Researcher: The site features an exposed phenylalanine on a helix of the target, a DUF4326 domain-containing protein. The binder is a nanobody, numbered sequentially along its chain.

Target: MKIVHCKKAPYDVYIGRPSKWGNPFTVADWGHGVAIAKYKSYVLDKLRSGEWTEDELVNELGGKTLGCWCHPKPCHGDVLKDVVNGIIFYKRLGMSYTKQIYKT

Starting nanobody: QVQLVESGGGLVQPGGSLRLSCAASGIIDDILAMGWYRQAPGKQRELVARSISETLTDYADSVKGRFTISRDNDKSTVYLQMNSLKPEDTAVYYCNIDVFYRRTGRVEESWGQGTQVTVSS

This is the structural model for those sequences.
Amino acid sequence: MKIVHCKKAPYDVYIGRPSKWGNPFTVADWGHGVAIAKYKSYVLDKLRSGEWTEDELVNELGGKTLGCWCHPKPCHGDVLKDVVNGIIFYKRLGMSYTKQIYKT
Amino acid sequence: QVQLVESGGGLVQPGGSLRLSCAASGIIDDILAMGWYRQAPGKQRELVARSISETLTDYADSVKGRFTISRDNDKSTVYLQMNSLKPEDTAVYYCNIDVFYRRTGRVEESWGQGTQVTVSS
């Protein structure tokens, strides 16, 4: 998976607002770091609830070039990349990334 | 094709510390996992510590609280800090990496040659 600036390079999937992948926690409301941290919890909650599925994330994002506004700065796209890579790792083992995250 | 270069093994007394390093080079797209396995004489190779993406870390129960894995994605390097070493930790330690390649859709696993860690009086 690769992240590019949506105005500077071609991409397969747009991940900014208002897309499905957009971060609902704005930098204006939360600051840059907190907005990304809240997005991570948001994505994990979507997986935990079943509103998003692991197969859906891999099929739509896996190996794709993602377009966002914040590249090359760290952004919510880095969260999506990390989650999808974790899902791919465990799927090869017949295991669920989501179950590993919430194992206590 | 990924090459792994390991360093940091050796002989140490019980209660001592060692730090293992493993640097990956070659064509590396998405690093799914990097970690350390070990094999003692007469035993099967076992997981020691593994960093999965940047979010999850697995440790063998026998090393929890004593060993710490860390990862530098910019250098494609994984480290294992081994503290409070015991004779039972004596083994050959192997670096391992799993890489996902967009072009093939495949995960490729690579292993280091291993480094000997010996904990003895």

What surrounds that phenylalanine?

Modeller: It is the target's F89, with I88 and Y90 beside it and the charged D82 and R92 nearby. All structures and effects on binding here are computed predictions, not laboratory measurements.

Researcher: What does the mutation D98G do in the nanobody's CDR3?

Modeller: Predicted affinity falls. The aspartate only grazes the target's F89 and R92, and glycine keeps no steady contact, so even that marginal side chain seems useful.

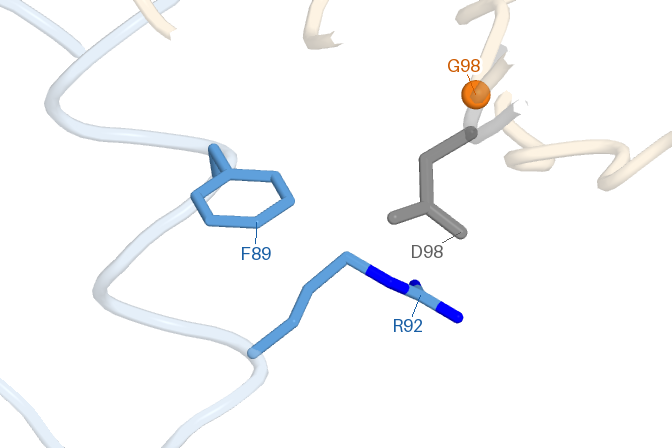
D98G near the target's F89 and R92, with the old side chain gray, the new one orange and target residues blue. These views use one predicted model apiece and draw its polar contacts as dashes; a bond that most other predictions lack is treated as absent in the text.

Researcher: And E54R, in CDR2?

Modeller: The modelled interface improves, making this the best design so far. The glutamate's backbone hydrogen-bonds to the target's D82, whereas arginine packs against it. The binder's S53 switches its bond to D82's backbone, and T55 loses its own bond to D82. Removing a negative charge beside an aspartate plausibly helps.

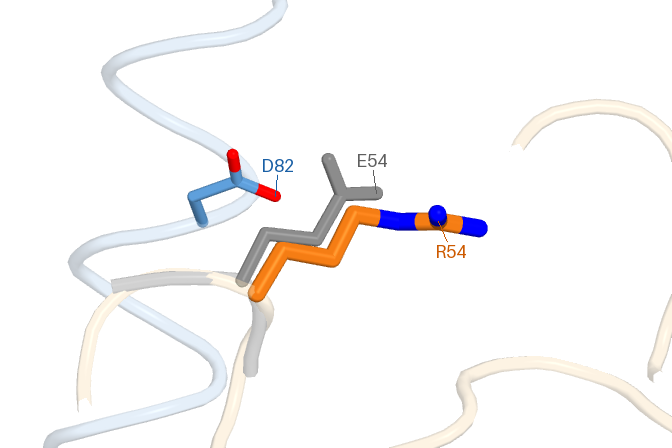
E54R beside the target's D82.

Researcher: With R54 kept, what about A33G in CDR1?

Modeller: Predicted affinity falls sharply. Alanine rests against the target's F89, and with glycine no reliable pose emerges. The methyl group may fill a small gap or steady the loop.

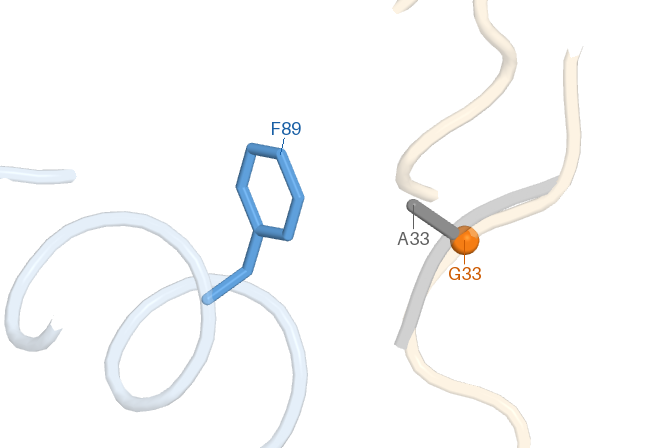
A33G, laid onto the earlier pose, with the target's F89.

Researcher: How does L56D fare in CDR2?

Modeller: The modelled interface deteriorates. Leucine lies against the target's Y90, Y97, Q100 and I101. Aspartate finds no lasting contact and the nanobody sits differently, probably because a charge suits this largely hydrophobic patch poorly.

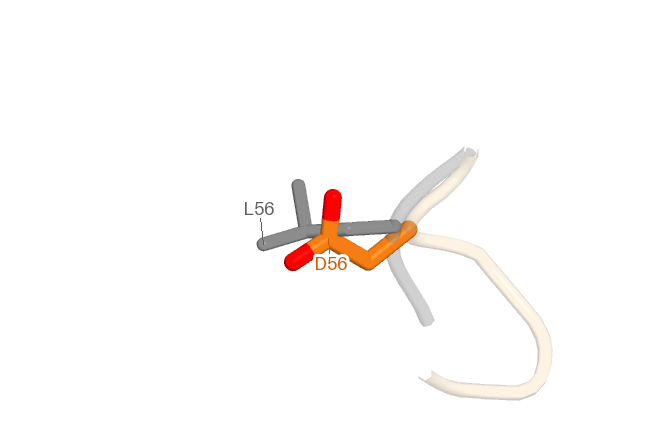
L56D, with the old binder laid onto the new pose and no target residue close enough to draw.

Researcher: What happens with F100Y in CDR3?

Modeller: Predicted affinity holds about level, so phenylalanine stays. Either ring packs against the target's I88, and the added hydroxyl brings no evident benefit.

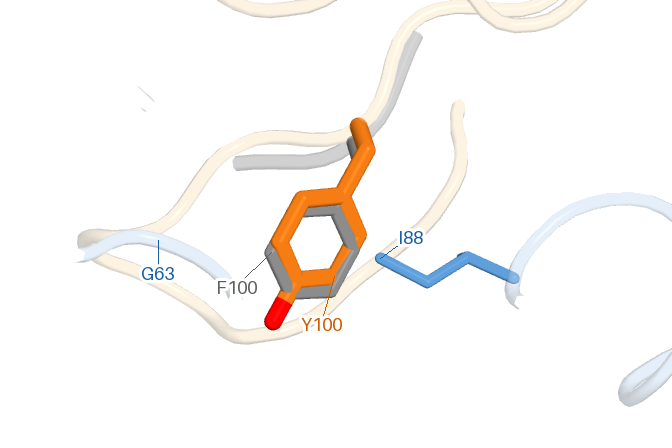
F100Y with the target's G63 and I88.

Researcher: And I52V in CDR2?

Modeller: The modelled interface is about as good as before, and isoleucine is retained. Valine, one carbon shorter, still covers the target's F89 and Y90. The binder's S53 and T55 gain hydrogen bonds while its F100 leaves the target's I88, with no net advantage.

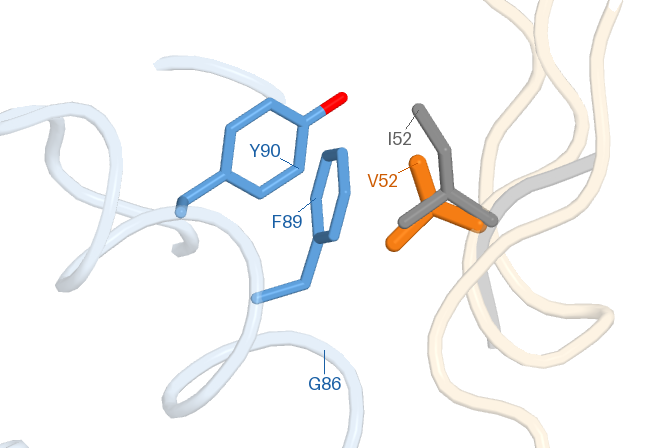
I52V with the target's G86, F89 and Y90.

Researcher: Back at binder position 98, what does D98Y do?

Modeller: Predicted affinity rises, and this becomes the best design so far. In the E54R design, the aspartate forms a salt bridge with the target's R92. Tyrosine trades that for packing against the target's F89, R92 and L93. A broad ring covering nonpolar surface appears to be worth more than the charge pair.

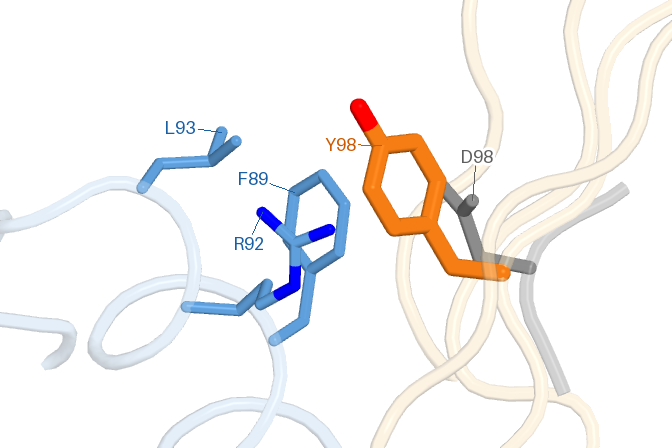
D98Y with the target's F89, R92 and L93.

Researcher: Carrying R54 and Y98, how does L32I do in CDR1?

Modeller: The modelled interface deteriorates badly. Leucine touches the target's N85, I88 and F89, but isoleucine misses I88. The binder's D30 and S53 lose contacts too. The two side chains are equally large, so branching next to the backbone probably spoils the fit.

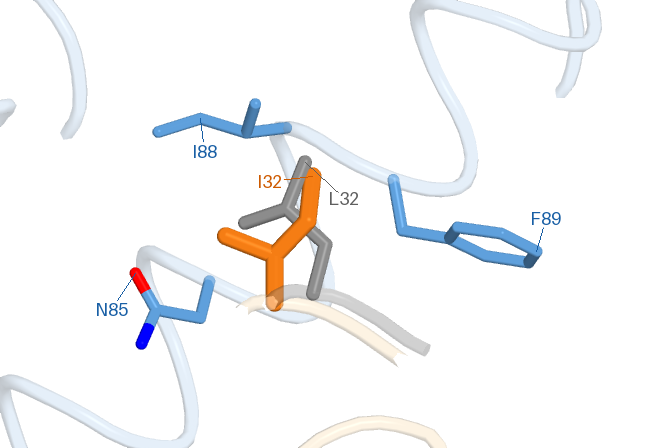
L32I with the target's N85, I88 and F89.

Researcher: What about V107R in CDR3?

Modeller: It brings a steep fall in predicted affinity. Valine sits against the target's R92, and the arginine variant has no dependable pose. Extra bulk and a second positive charge are both plausible causes.

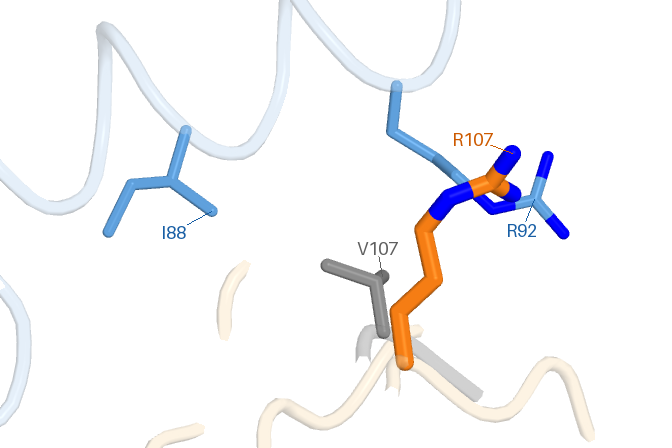
V107R, laid onto the earlier pose, with the target's I88 and R92.

Researcher: And S53A in CDR2?

Modeller: Predicted affinity is essentially unchanged, so serine remains. Its hydrogen bond to the backbone of the target's D82 gives way to alanine packing against D82 and N85. The hydroxyl looks dispensable.

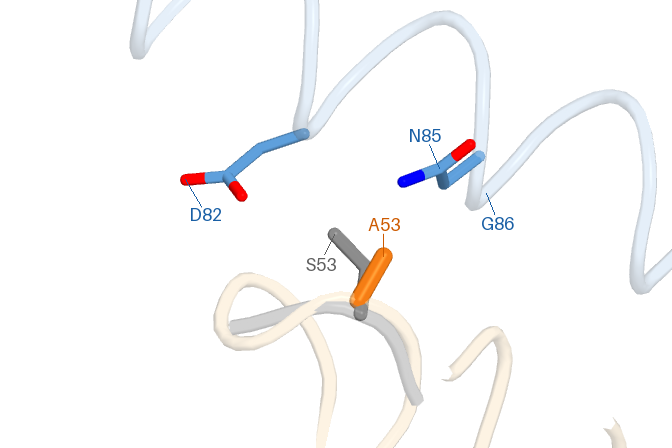
S53A with the target's D82, N85 and G86.

Researcher: What does F100L do?

Modeller: The modelled interface deteriorates. Phenylalanine packs against the target's I88, whereas leucine only brushes N85 and I88. The binder's L32 also loses I88, although its D30 gains a salt bridge to the target's K81. Since tyrosine is tolerated at 100, an aromatic ring's reach seems to matter.

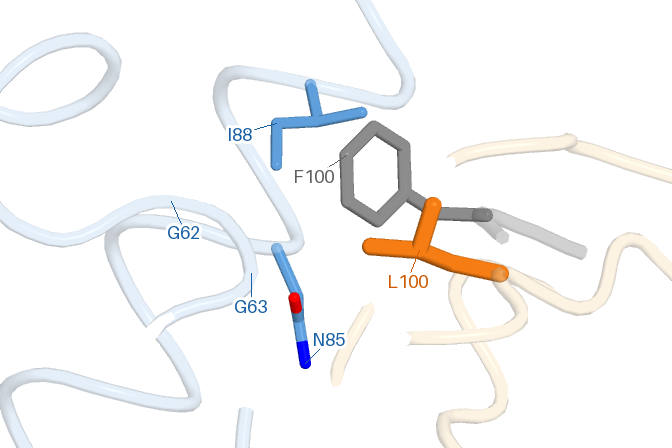
F100L with the target's G62, G63, N85 and I88.

Researcher: How about V107S?

Modeller: Predicted affinity falls a long way. Serine replaces valine's packing against the target's R92 with hydrogen bonds to it, through both backbone and side chain. Taken with the arginine result, this suggests the position needs a compact nonpolar group, for which hydrogen bonds are no substitute.

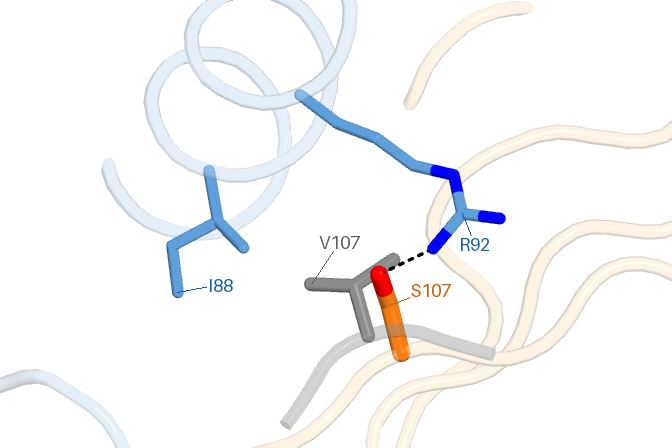
V107S with the target's I88 and R92.

Researcher: What follows from R102G in CDR3?

Modeller: The modelled interface improves, giving a new best design so far. Arginine packs against the target's G63 and hydrogen-bonds to T65, while glycine hardly reaches G63. Those losses don't explain the gain, but the binder's S53 and R54 pick up hydrogen bonds to the target's D82. A more flexible loop may let the nanobody settle better.

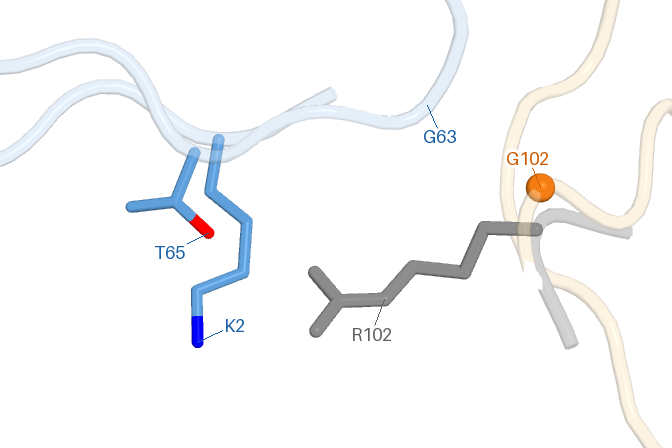
R102G with the target's K2, G63 and T65.

Researcher: With G102 carried forward too, what does T55G do in CDR2?

Modeller: Predicted affinity falls. In the best design so far, threonine both packs against and hydrogen-bonds to the target's D82. Glycine holds no stable contact, and the binder's S53 and R54 lose their bonds to D82 as well. Threonine probably organizes this whole turn.

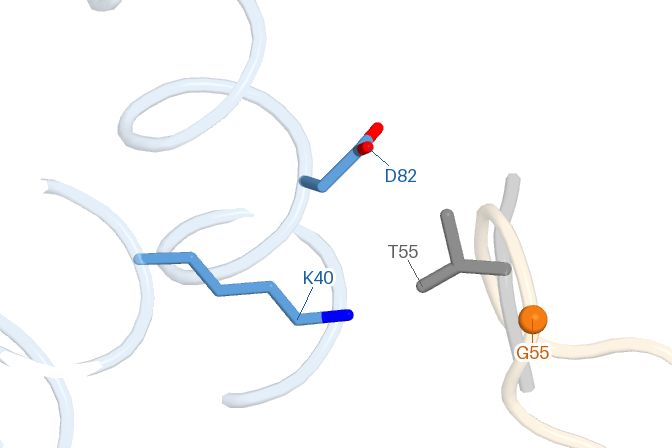
T55G with the target's K40 and D82.

Researcher: And S53Y?

Modeller: Here the modelled interface deteriorates. Serine nestles against the target's D82 and hydrogen-bonds to it, but tyrosine scarcely touches it, and the binder's R54 and T55 lose their bonds there. As alanine is tolerated, the likely problem is size.

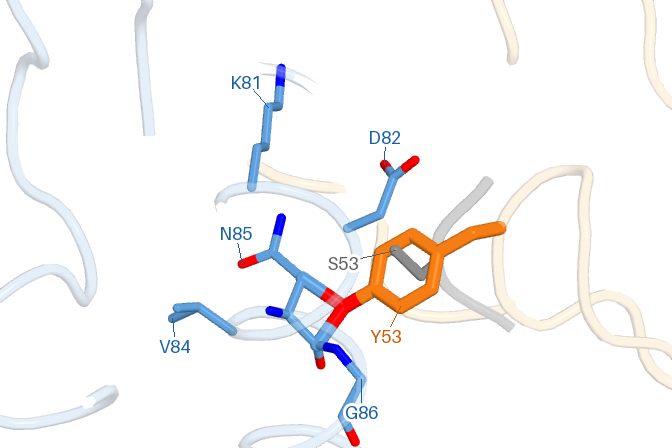
S53Y with the target's K81, D82, V84, N85 and G86.

Researcher: What about Y98V?

Modeller: Predicted affinity falls. Valine keeps tyrosine's contacts with the target's F89 and R92 but not L93. CDR2 also exchanges several bonds to the target's D82 for bonds to G86 and Y97. Glycine, aspartate and valine may all be too short to span this patch.

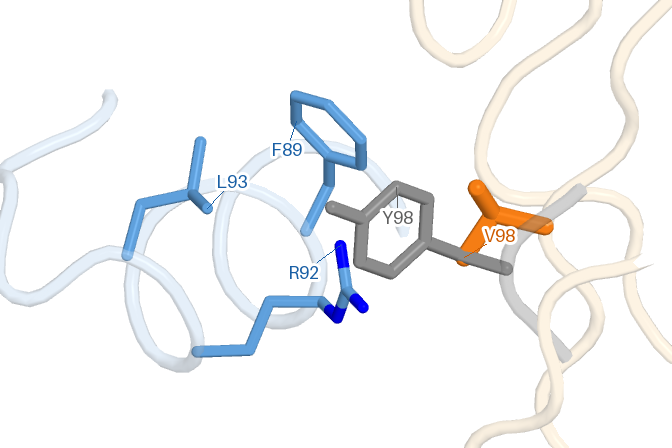
Y98V with the target's F89, R92 and L93.

Researcher: How does L32G fare?

Modeller: The modelled interface deteriorates severely. Without leucine lying across the target's N85, I88 and F89, no convincing pose remains. Together with the isoleucine result, that points to a need for both leucine's bulk and its shape.

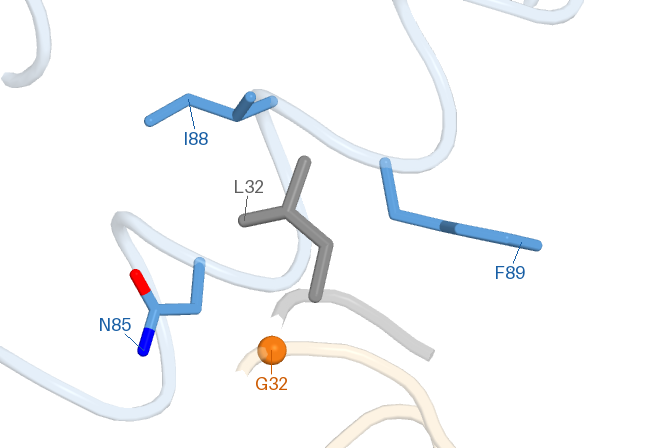
L32G with the target's N85, I88 and F89.

Researcher: And A33W?

Modeller: The fall in predicted affinity is large. Alanine fits against the target's F89, whereas tryptophan leaves the pose uncertain. Glycine does so too, which suggests room for a methyl group but not a double ring.

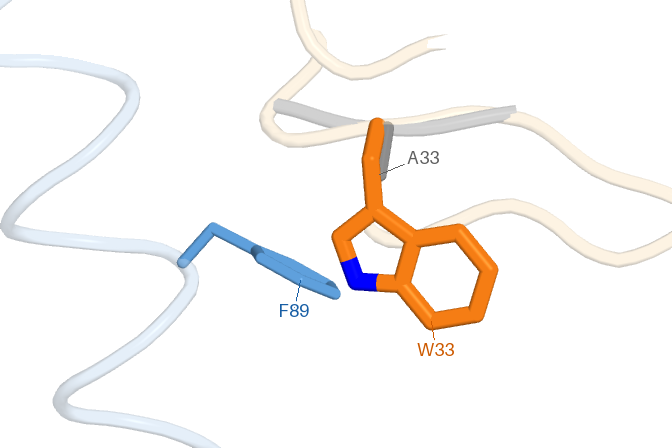
A33W, laid onto the earlier pose, with the target's F89.

Researcher: What does L56D do in the current design?

Modeller: Predicted affinity falls steeply at this step. Leucine now touches only the target's I101, yet with aspartate there is no trustworthy pose. A short list of contacts evidently need not mean a position can take a charge.

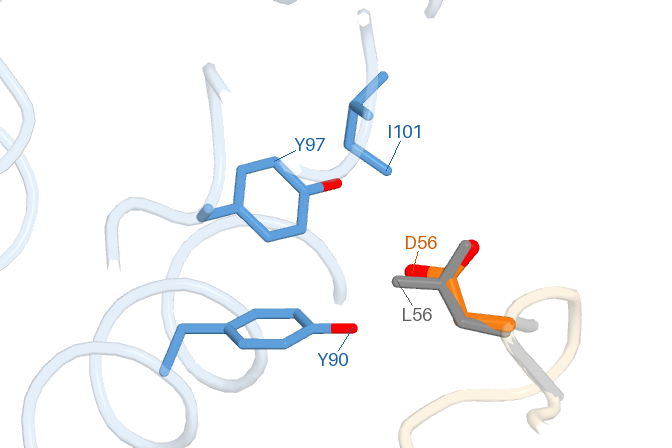
L56D, laid onto the earlier pose, with the target's Y90, Y97 and I101.

Researcher: Which design is best overall?

Modeller: The one carrying E54R/D98Y/R102G. Its predicted affinity is far higher than the starting nanobody's, and its interface is modelled with confidence.

Final nanobody: QVQLVESGGGLVQPGGSLRLSCAASGIIDDILAMGWYRQAPGKQRELVARSISRTLTDYADSVKGRFTISRDNDKSTVYLQMNSLKPEDTAVYYCNIYVFYGRTGRVEESWGQGTQVTVSS

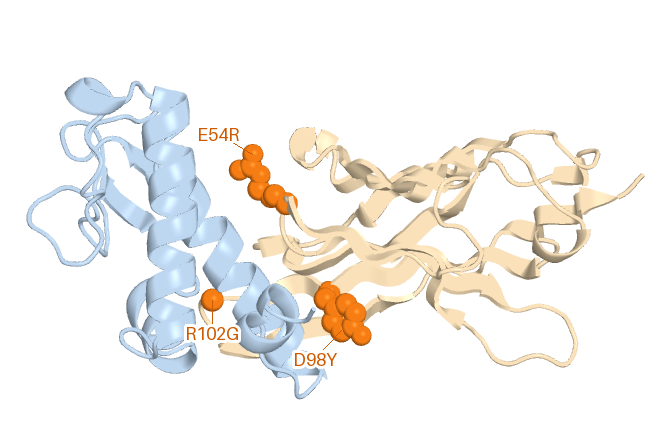
The final complex, with the target pale blue, the binder pale orange and the side chains that differ from the start as orange spheres.

Researcher: So what does this target want from a binder?

Modeller: The predictions favor a close nonpolar fit around the target's F89. On the binder, that means leucine at 32, alanine at 33, isoleucine or valine at 52, and tyrosine at 98, reaching on to the target's R92 and L93. Around that core, they favor an aromatic ring at 100 against the target's I88, valine at 107 against R92, and leucine at 56 against I101.

At the target's D82, they favor a small binder residue at 53, arginine over glutamate at 54, and threonine at 55. At binder position 102, glycine does better than arginine despite touching less.

They disfavor glycine at binder positions 32, 33, 55 and 98, isoleucine at 32, bulky rings at 33 or 53, and charged or polar replacements for the hydrophobic side chains at 56 and 107, even when new hydrogen bonds appear.